Replacements in an antibody Fv against a cold-shock protein

The target was the cold-shock protein of a Magnetococcales bacterium: MTKGIVKWFCANKGYGFIEPIDPEGSADIFIHLTAVERSGYDQLEKGQEVLFTLEDDPRKGRKSIVSVEVV

The starting antibody Fv, numbered sequentially along each chain, was: VH: EVQLVESGGGLVQPDGSLRLSCAVSGYSLNYNRRMNWIRQAPGKGLEWVASVGHTGLTFYNPSVKGRITISRDDSKNTFYLQMNSLRAEDTAVYYCARGLQPSRPHDFAVWGQGTLVTVSS VL: DIQLTQSPSSLSASVGDRVTITCRASQSVTRGSNKYLNWYQQKPGKAPKLLIYAASTLQSGVPSRFSGSGSGTDFTLTISSLQPEDFATYYCQQGYSNLSTFGQGTKVEIK

Backbone model:
């Protein structure tokens, strides 16, 4: 799991971005509302500290956030 | 203030079907909140049945998987429980419920009055 | 599935008694400092009422004689001085999993 801060999240748009804490200066990571709902939440809020997991997405050929935990 | 009102309960024969509705007022389903059905057989405890998120993502109690479908129509501010292949053990009062806050969608703070479904042979 | 077992299944007590109900989960329902164990009160013919969420936080409008405690797998609901209106069935429930579950209930009868 990787630690990050919710940069912003918009439930109406159905996505947001997480700013990784480590390594510093890493690009913001996209998170879709479906991954948030699967993780047990209806939405995320700006400033929440989270632990998140990336896994390979066979359809996209890249890693996607599959789970998030608010700490 | 948020209110939830169930309807559609009644008497049904085994292997029959019934659709329950939960009308929501004081809150728009266009805002993202997970909606839930919980049931209680006469003289028995509470059993969570199903939930549906804003994206349409659904979760079901294994005891009802394959027979029950939850859905929502945000334009009508209503969500539904379609029950098929009904059995005697499905006899219960069915409640709709909403969580307290988005970070805790299964802290069921708002409940309807319930609607009775009776499956009799 | 996360199973919740309440103890006792029923009890009788007098007005003014201290009442304790326990709930044991088959696995931890705590994530970090967040506790996903709730308590409900239900009176005959009525919908359940949320009493306590996050193990120990009183819902608005709930009398201060109700309190909750615990973490991990072991949780307790306490009524410090039982009142006649507390005749009801009490349920614990976990919201840790998207597949939420309830305990079997504890019926509290007033002598």
């Amino acid at each position: 799991m990787t630690k990050g801060i919710v940069k912003w999240f918009c439930a109406n748009k159905g996505y947001g971005f997480i700013e990784p804490i480590d390594p510093e200066g890493s690009a913001d990571i996209f998170i879709h509302l479906t991954a948030v709902e699967r993780s047990g939440y209806d939405q995320l809020e700006k400033g929440q500290e989270v632990l998140f997991t990336l896994e390979d997405d066979p359809r996209k050929g890249r890693k996607s956030i599959v789970s998030v935990e608010v700490v | 203030e948020v209110q939830l009102v169930e309807s559609g309960g009644g008497l049904v024969q085994p292997d029959g079907s019934l659709r329950l509705s939960c009308a929501v007022s004081g809150y728009s389903l266009n805002y993202n909140r997970r909606m839930n059905w919980i049931r209680q057989a006469p003289g028995k405890g509470l059993e969570w049945v199903a939930s549906v998120g804003h994206t349409g993502l659904t979760f079901y109690n294994p005891s009802v998987k394959g027979r029950i479908t939850i859905s929502r129509d945000d334009s009508k501010n209503t969500f539904y429980l379609q029950m098929n292949s009904l059995r005697a053990e499905d006899t219960a009062v069915y409640y709709c419920a909403r969580g307290l806050q988005p970070s805790r969608p299964h802290d069921f703070a708002v409940w309807g009055q319930g609607t009775l479904v009776t499956v009799s042979s | 599935d996360i199973q919740l077992t309440q103890s006792p299944s029923s009890l009788s007590a007098s007005v003014g008694d201290r009442v304790t109900i326990t709930c044991r989960a088959s696995q931890s329902v705590t994530r970090g400092s967040n506790k996903y164990l709730n308590w409900y009160q239900q009176k005959p013919g009525k919908a359940p009422k949320l009493l306590i969420y996050a193990a120990s936080t009183l819902q608005s409008g709930v009398p201060s004689r109700f309190s909750g405690s615990g973490s991990g797998t072991d949780f307790t609901l306490t009524i410090s001085s039982l009142q006649p209106e507390d005749f009801a069935t009490y349920y614990c429930q976990q919201g840790y999993s998207n597949l939420s579950t309830f305990g079997q209930g504890t019926k509290v009868e007033i002598k």

All structures and effects on binding described here were computed predictions, and none was measured at the bench.

Round 1 tried heavy N32R/R34H/P102T. All three original residues hydrogen-bonded to target D42, and heavy R34 also formed a salt bridge with it and bonded to the backbone of target E37. By the model, the variant was far less likely to bind than the starting design, which remained the parent sequence. It could not be placed reliably on the target. Histidine is shorter than arginine and mostly neutral, so a lost salt bridge was one plausible cause.

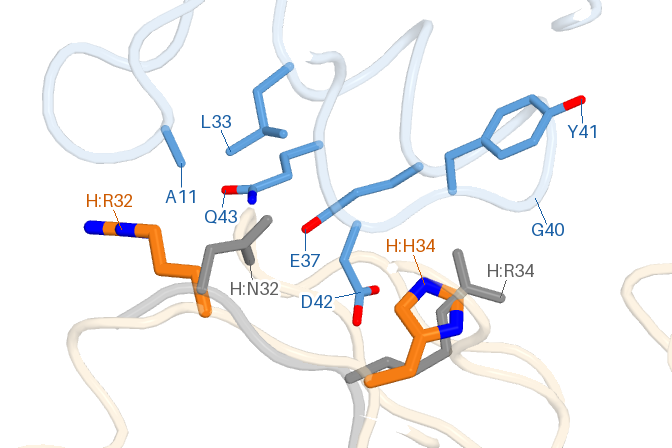
Heavy N32R/R34H laid onto the earlier design's pose near target L33, E37 and D42, with old side chains gray, new ones orange and target residues blue. Dashes in these pictures mark polar contacts in a single prediction; the text follows the consensus of the predictions, so the two can differ.

Round 2 made heavy H54R/S103T. Heavy H54 bonded to target E37 through its backbone, while heavy S103 only grazed target G40 and Y41. The model judged this pair more likely to bind, and it became the parent sequence. Heavy R54 kept the backbone bond, lay against target L33 and bonded to the backbone of target A11. Heavy T103 met target E45, while heavy N32 let go of target L33 and D42. Arginine's reach may have helped, though either replacement could have supplied the gain.

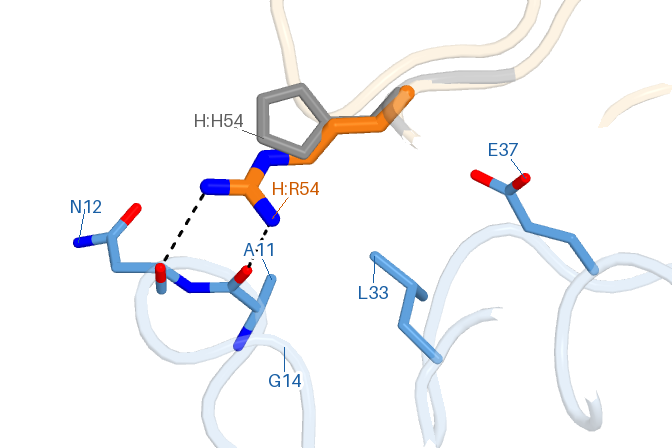
Heavy H54R beside target A11, L33 and E37.

Round 3 combined heavy T55I/T103G with light R31H. Heavy T55 touched target L33 and bonded to target E37 through both backbone and hydroxyl. Heavy T103 rested on target E45, and light R31 bonded to target Y41 and paired with target E69. Predicted binding became far less likely. Heavy I55 touched only target T34, light H31 contacted target E69 without a salt bridge, and heavy R34 switched its salt bridge from target D42 to E37. Losing the hydroxyl may have unsettled this acidic region.

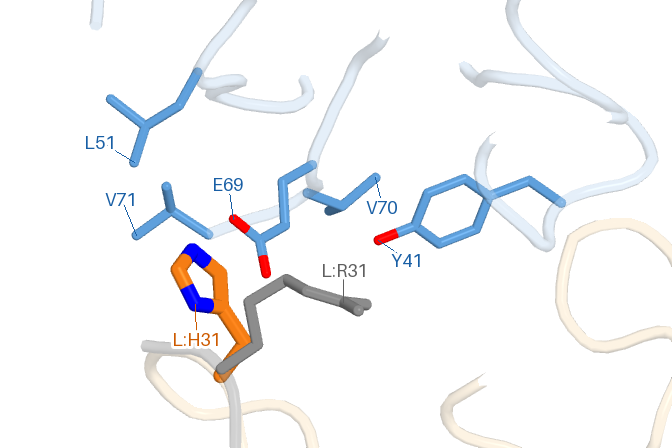
Light R31H near target Y41, E69 and V71.

Round 4 tested heavy R33K/P105S with light Y36K. Heavy P105 lay across target G40, Y41 and D42, whereas the other two made only glancing contact. The variant was less likely to bind, by the model. Heavy S105 exchanged that packing for a hydrogen bond to target D42, and heavy R34 lost its bond to the backbone of target E37. A polar contact was probably a poor substitute for the fit of the proline ring.

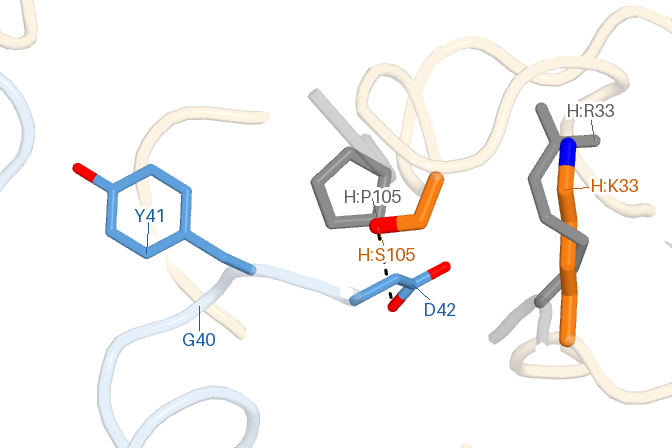
Heavy R33K/P105S with target G40, Y41 and D42.

Round 5 introduced heavy T55R/P102Q and light N98L. In the parent sequence, heavy T55 bonded to target E37, heavy P102 to the backbone of target D42, and light N98 to the backbone of target R38. The model found binding far less likely and gave no dependable arrangement of the complex. Arginine may have crowded the threonine's site, and leucine's side chain cannot hydrogen-bond, but the effects could not be separated.

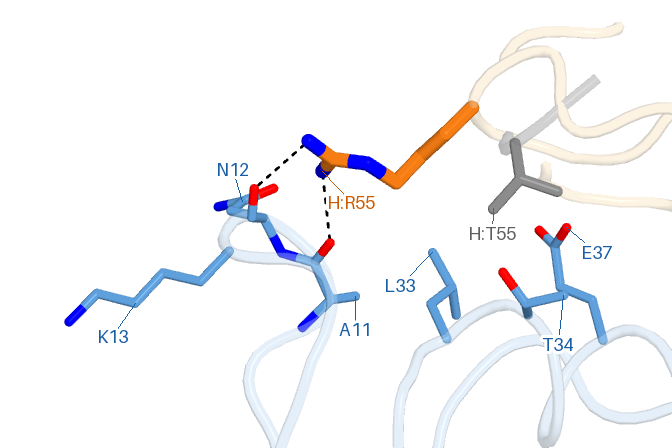
Heavy T55R near target L33, T34 and E37.

Round 6 tried heavy N32Q/G53R/P105M. Heavy N32 leaned on target A11, heavy G53 just reached target E37, and heavy P105 covered target G40 through D42. This variant was far less likely to bind in the prediction, and its placement was too uncertain to read contacts from. Every replacement added bulk, so crowding was a reasonable guess.

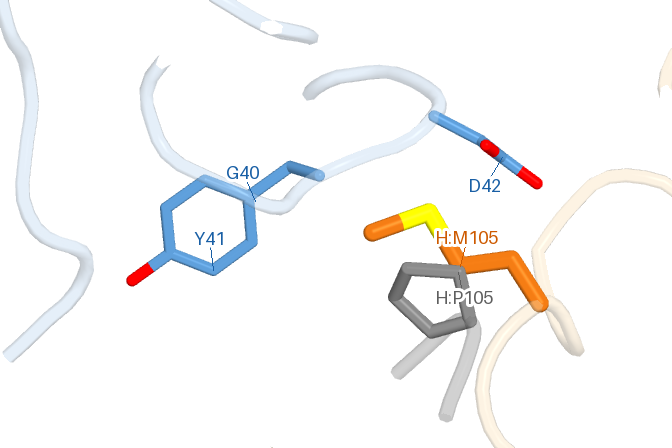
Heavy P105M beside target G40, Y41 and D42.

Round 7 made heavy N32S/R54Q. Both old residues contacted target A11, and heavy R54 also met target L33 and E37. By the model, binding was about as likely as before, so the parent sequence stayed. Heavy S32 had no lasting contact, while heavy Q54 reproduced the arginine's interactions. This suggested that heavy position 54 needed no positive charge if its side chain was long and polar, and that the heavy N32 contact mattered little.

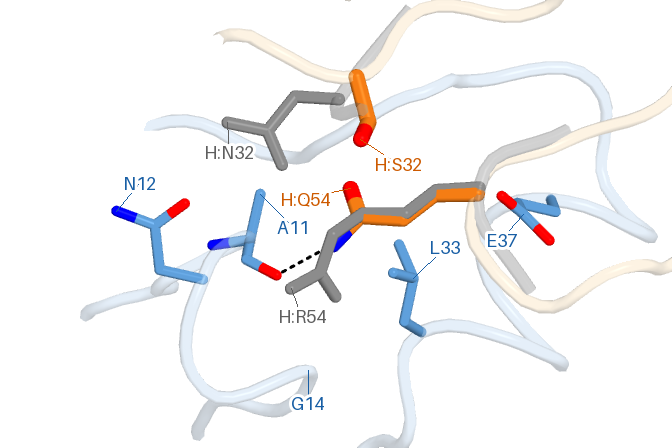
Heavy N32S/R54Q with target A11, L33 and E37.

Round 8 paired heavy L57W/P105F with light Y36T. Heavy L57 sat against target E37 and R38, heavy P105 spanned target G40 through D42, and light Y36 brushed target Y41 and V70. The model rated the variant far less likely to bind. Heavy W57 retained only target R38, which heavy F59 now also met, and heavy F105 retained only target Y41. The large rings apparently followed the surface less well than leucine and proline had.

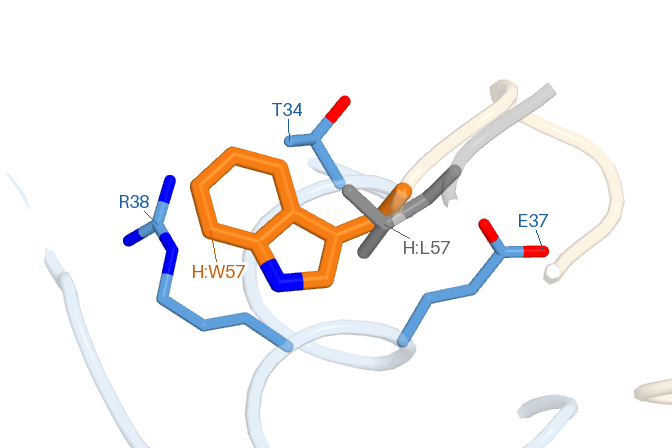
Heavy L57W near target T34, E37 and R38.

Round 9 tested heavy R34E with light Y36K. Heavy R34 linked the backbone of target E37 to the charged side chain of target D42, and light Y36 lay at the fringe. Binding was far less likely, by the model. Heavy E34 kept its backbone bond to target D42 but put a negative charge beside it. Repulsion in place of attraction was the likeliest cause, since light Y36K had accompanied a smaller decline in round 4.

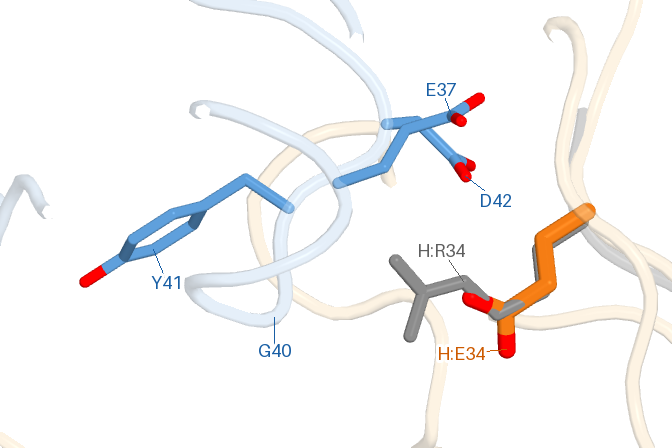
Heavy R34E beside target E37, Y41 and D42.

Round 10 combined heavy T55V/T103N with light R31D. The old residues contacted target E37, E45 and E69, respectively. The variant came out far less likely to bind in the model, with no trustworthy placement. Valine resembles threonine in shape but lacks its hydroxyl, and aspartate would have brought a like charge toward target E69. Either could have contributed.

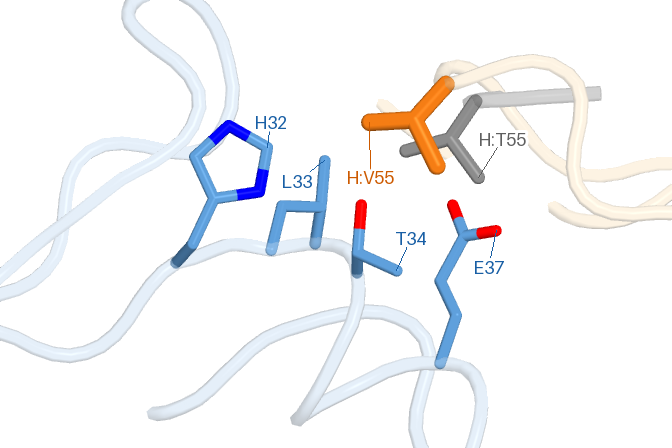
Heavy T55V with target L33, T34 and E37.

Round 11 introduced heavy N32E/R34M/F59A. Heavy N32 touched target A11, heavy R34 held target E37 and D42, and heavy F59 skimmed target E37 and R38. The prediction made binding far less likely and left the contacts unresolved. Removing a positive charge while adding a negative one probably suited this acidic surface poorly.

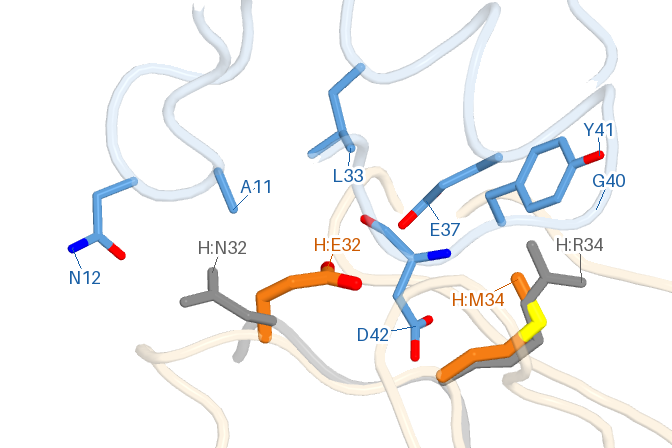
Heavy N32E/R34M near target A11, E37 and D42.

Round 12 tried heavy N30D/T55S/Q101S. Of these positions, only heavy T55 had consistent partners, target L33 and E37. The model found the variant more likely to bind, and it became the parent sequence. Heavy S55 kept its hydrogen bonds to target E37 and its contact with target L33, but no longer pressed against the glutamate. Heavy S101 grazed target D42, heavy T103 settled on target Y41, and light R31 lost its salt bridge. A smaller hydroxyl-bearing residue may have fitted more easily, although the serine was never tested alone.

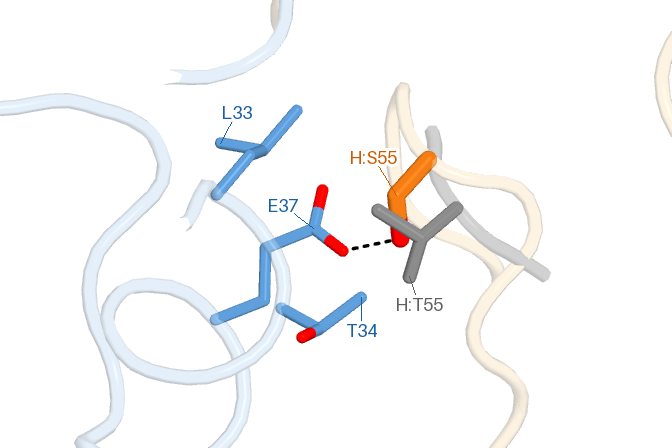
Heavy T55S beside target L33, T34 and E37.

Round 13 made heavy G53A/L57F/T103N. Heavy G53 lightly touched target E37, heavy L57 covered target E37 and R38, and heavy T103 rested on target Y41. Modelled binding became less likely. Heavy A53 now pressed on target E37 while heavy F57 left it, heavy N103 traded target Y41 for a bond to target Q48, and heavy S55 lost target L33. The lost packing seemed to outweigh the gains, including a restored salt bridge at light R31.

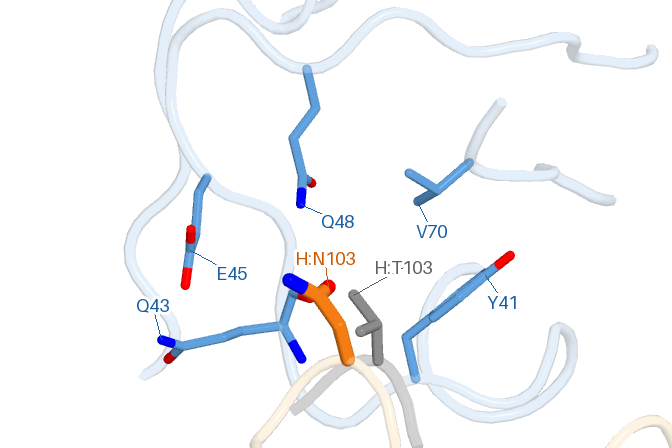
Heavy T103N near target Y41, E45 and Q48.

Round 14 combined heavy M35G/H106Q with light Y36F. Heavy M35 had no regular target partner, while heavy H106 and light Y36 brushed target G40 and Y41, respectively. By the model, this variant was more likely to bind, and it became the parent sequence. None of the new residues held a contact with the target. Elsewhere, light R31 bonded to target Y41, and light N98 gained a bond to the backbone of target E37 as heavy R34 lost one. The loops may have shifted, but the contacts did not clearly explain the gain.

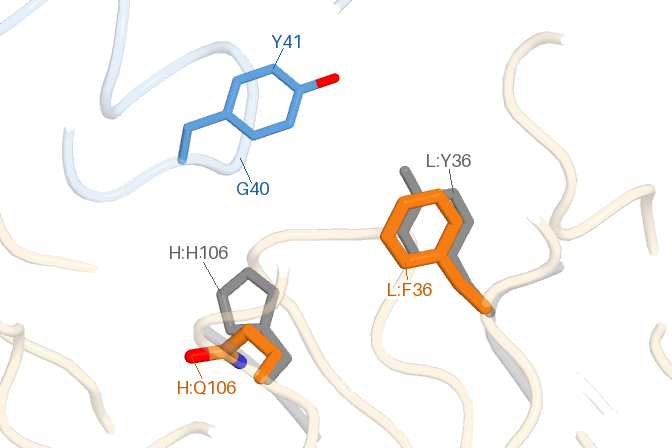
Heavy H106Q and light Y36F with target G40 and Y41.

Round 15 tested heavy P102H with light N98H. Heavy P102 bonded backbone to backbone with target D42 and lay on target Q43, while light N98 bonded to the backbones of target E37 and R38. The model judged binding less likely. Heavy H102 kept the proline's contacts and added bonds to target Q43 and E45, but light H98 scarcely reached target R38. The new bonds presumably did not repay the loss of asparagine's bonds or proline's rigidity.

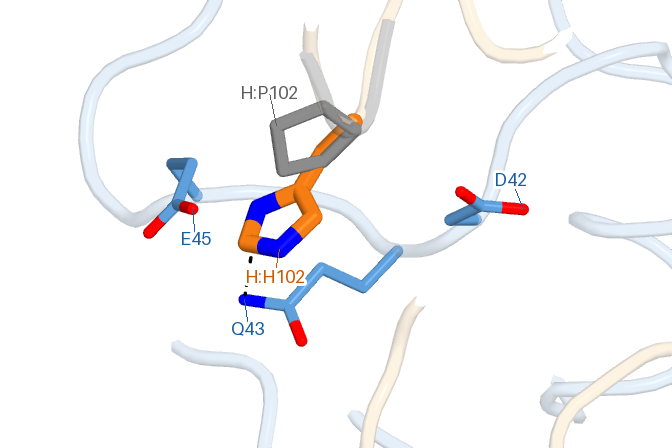
Heavy P102H beside target D42, Q43 and E45.

The best design came from round 14 and carried heavy N30D/M35G/H54R/T55S/Q101S/S103T/H106Q with light Y36F. By the model, it was far more likely to bind than the start, and its interface was predicted with confidence. Its sequence was: VH: EVQLVESGGGLVQPDGSLRLSCAVSGYSLDYNRRGNWIRQAPGKGLEWVASVGRSGLTFYNPSVKGRITISRDDSKNTFYLQMNSLRAEDTAVYYCARGLSPTRPQDFAVWGQGTLVTVSS VL: DIQLTQSPSSLSASVGDRVTITCRASQSVTRGSNKFLNWYQQKPGKAPKLLIYAASTLQSGVPSRFSGSGSGTDFTLTISSLQPEDFATYYCQQGYSNLSTFGQGTKVEIK

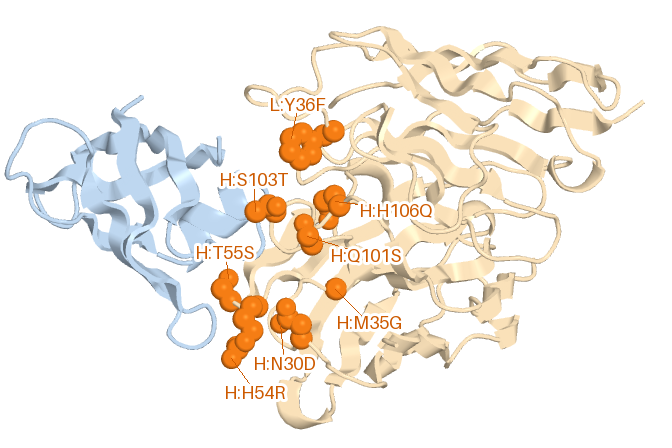
The whole final complex, with the target pale blue, the binder pale orange and side chains that differ from the start as orange spheres.

The predictions favored a binder that gripped target E37 through Q43, with support at target L33, E69 and V70. Because replacements always came in groups, each preference was an inference. At the center, the model favored arginine at heavy 34 facing target D42, and a small hydroxyl-bearing residue at heavy 55 facing target E37. Around them it favored a long polar side chain at heavy 54, leucine at heavy 57, prolines at heavy 102 and 105, and threonine at heavy 103 against target Y41. In the light chain it favored N98 for bonding to the target backbone and R31 beside target Y41 and E69, although that salt bridge appeared dispensable.

The predictions disfavored variants that put acidic residues opposite target D42 or E69, removed the hydroxyl at heavy 55, or added bulk at heavy 53, 57 or 105. New hydrogen bonds did not appear to compensate for disturbing the central contacts.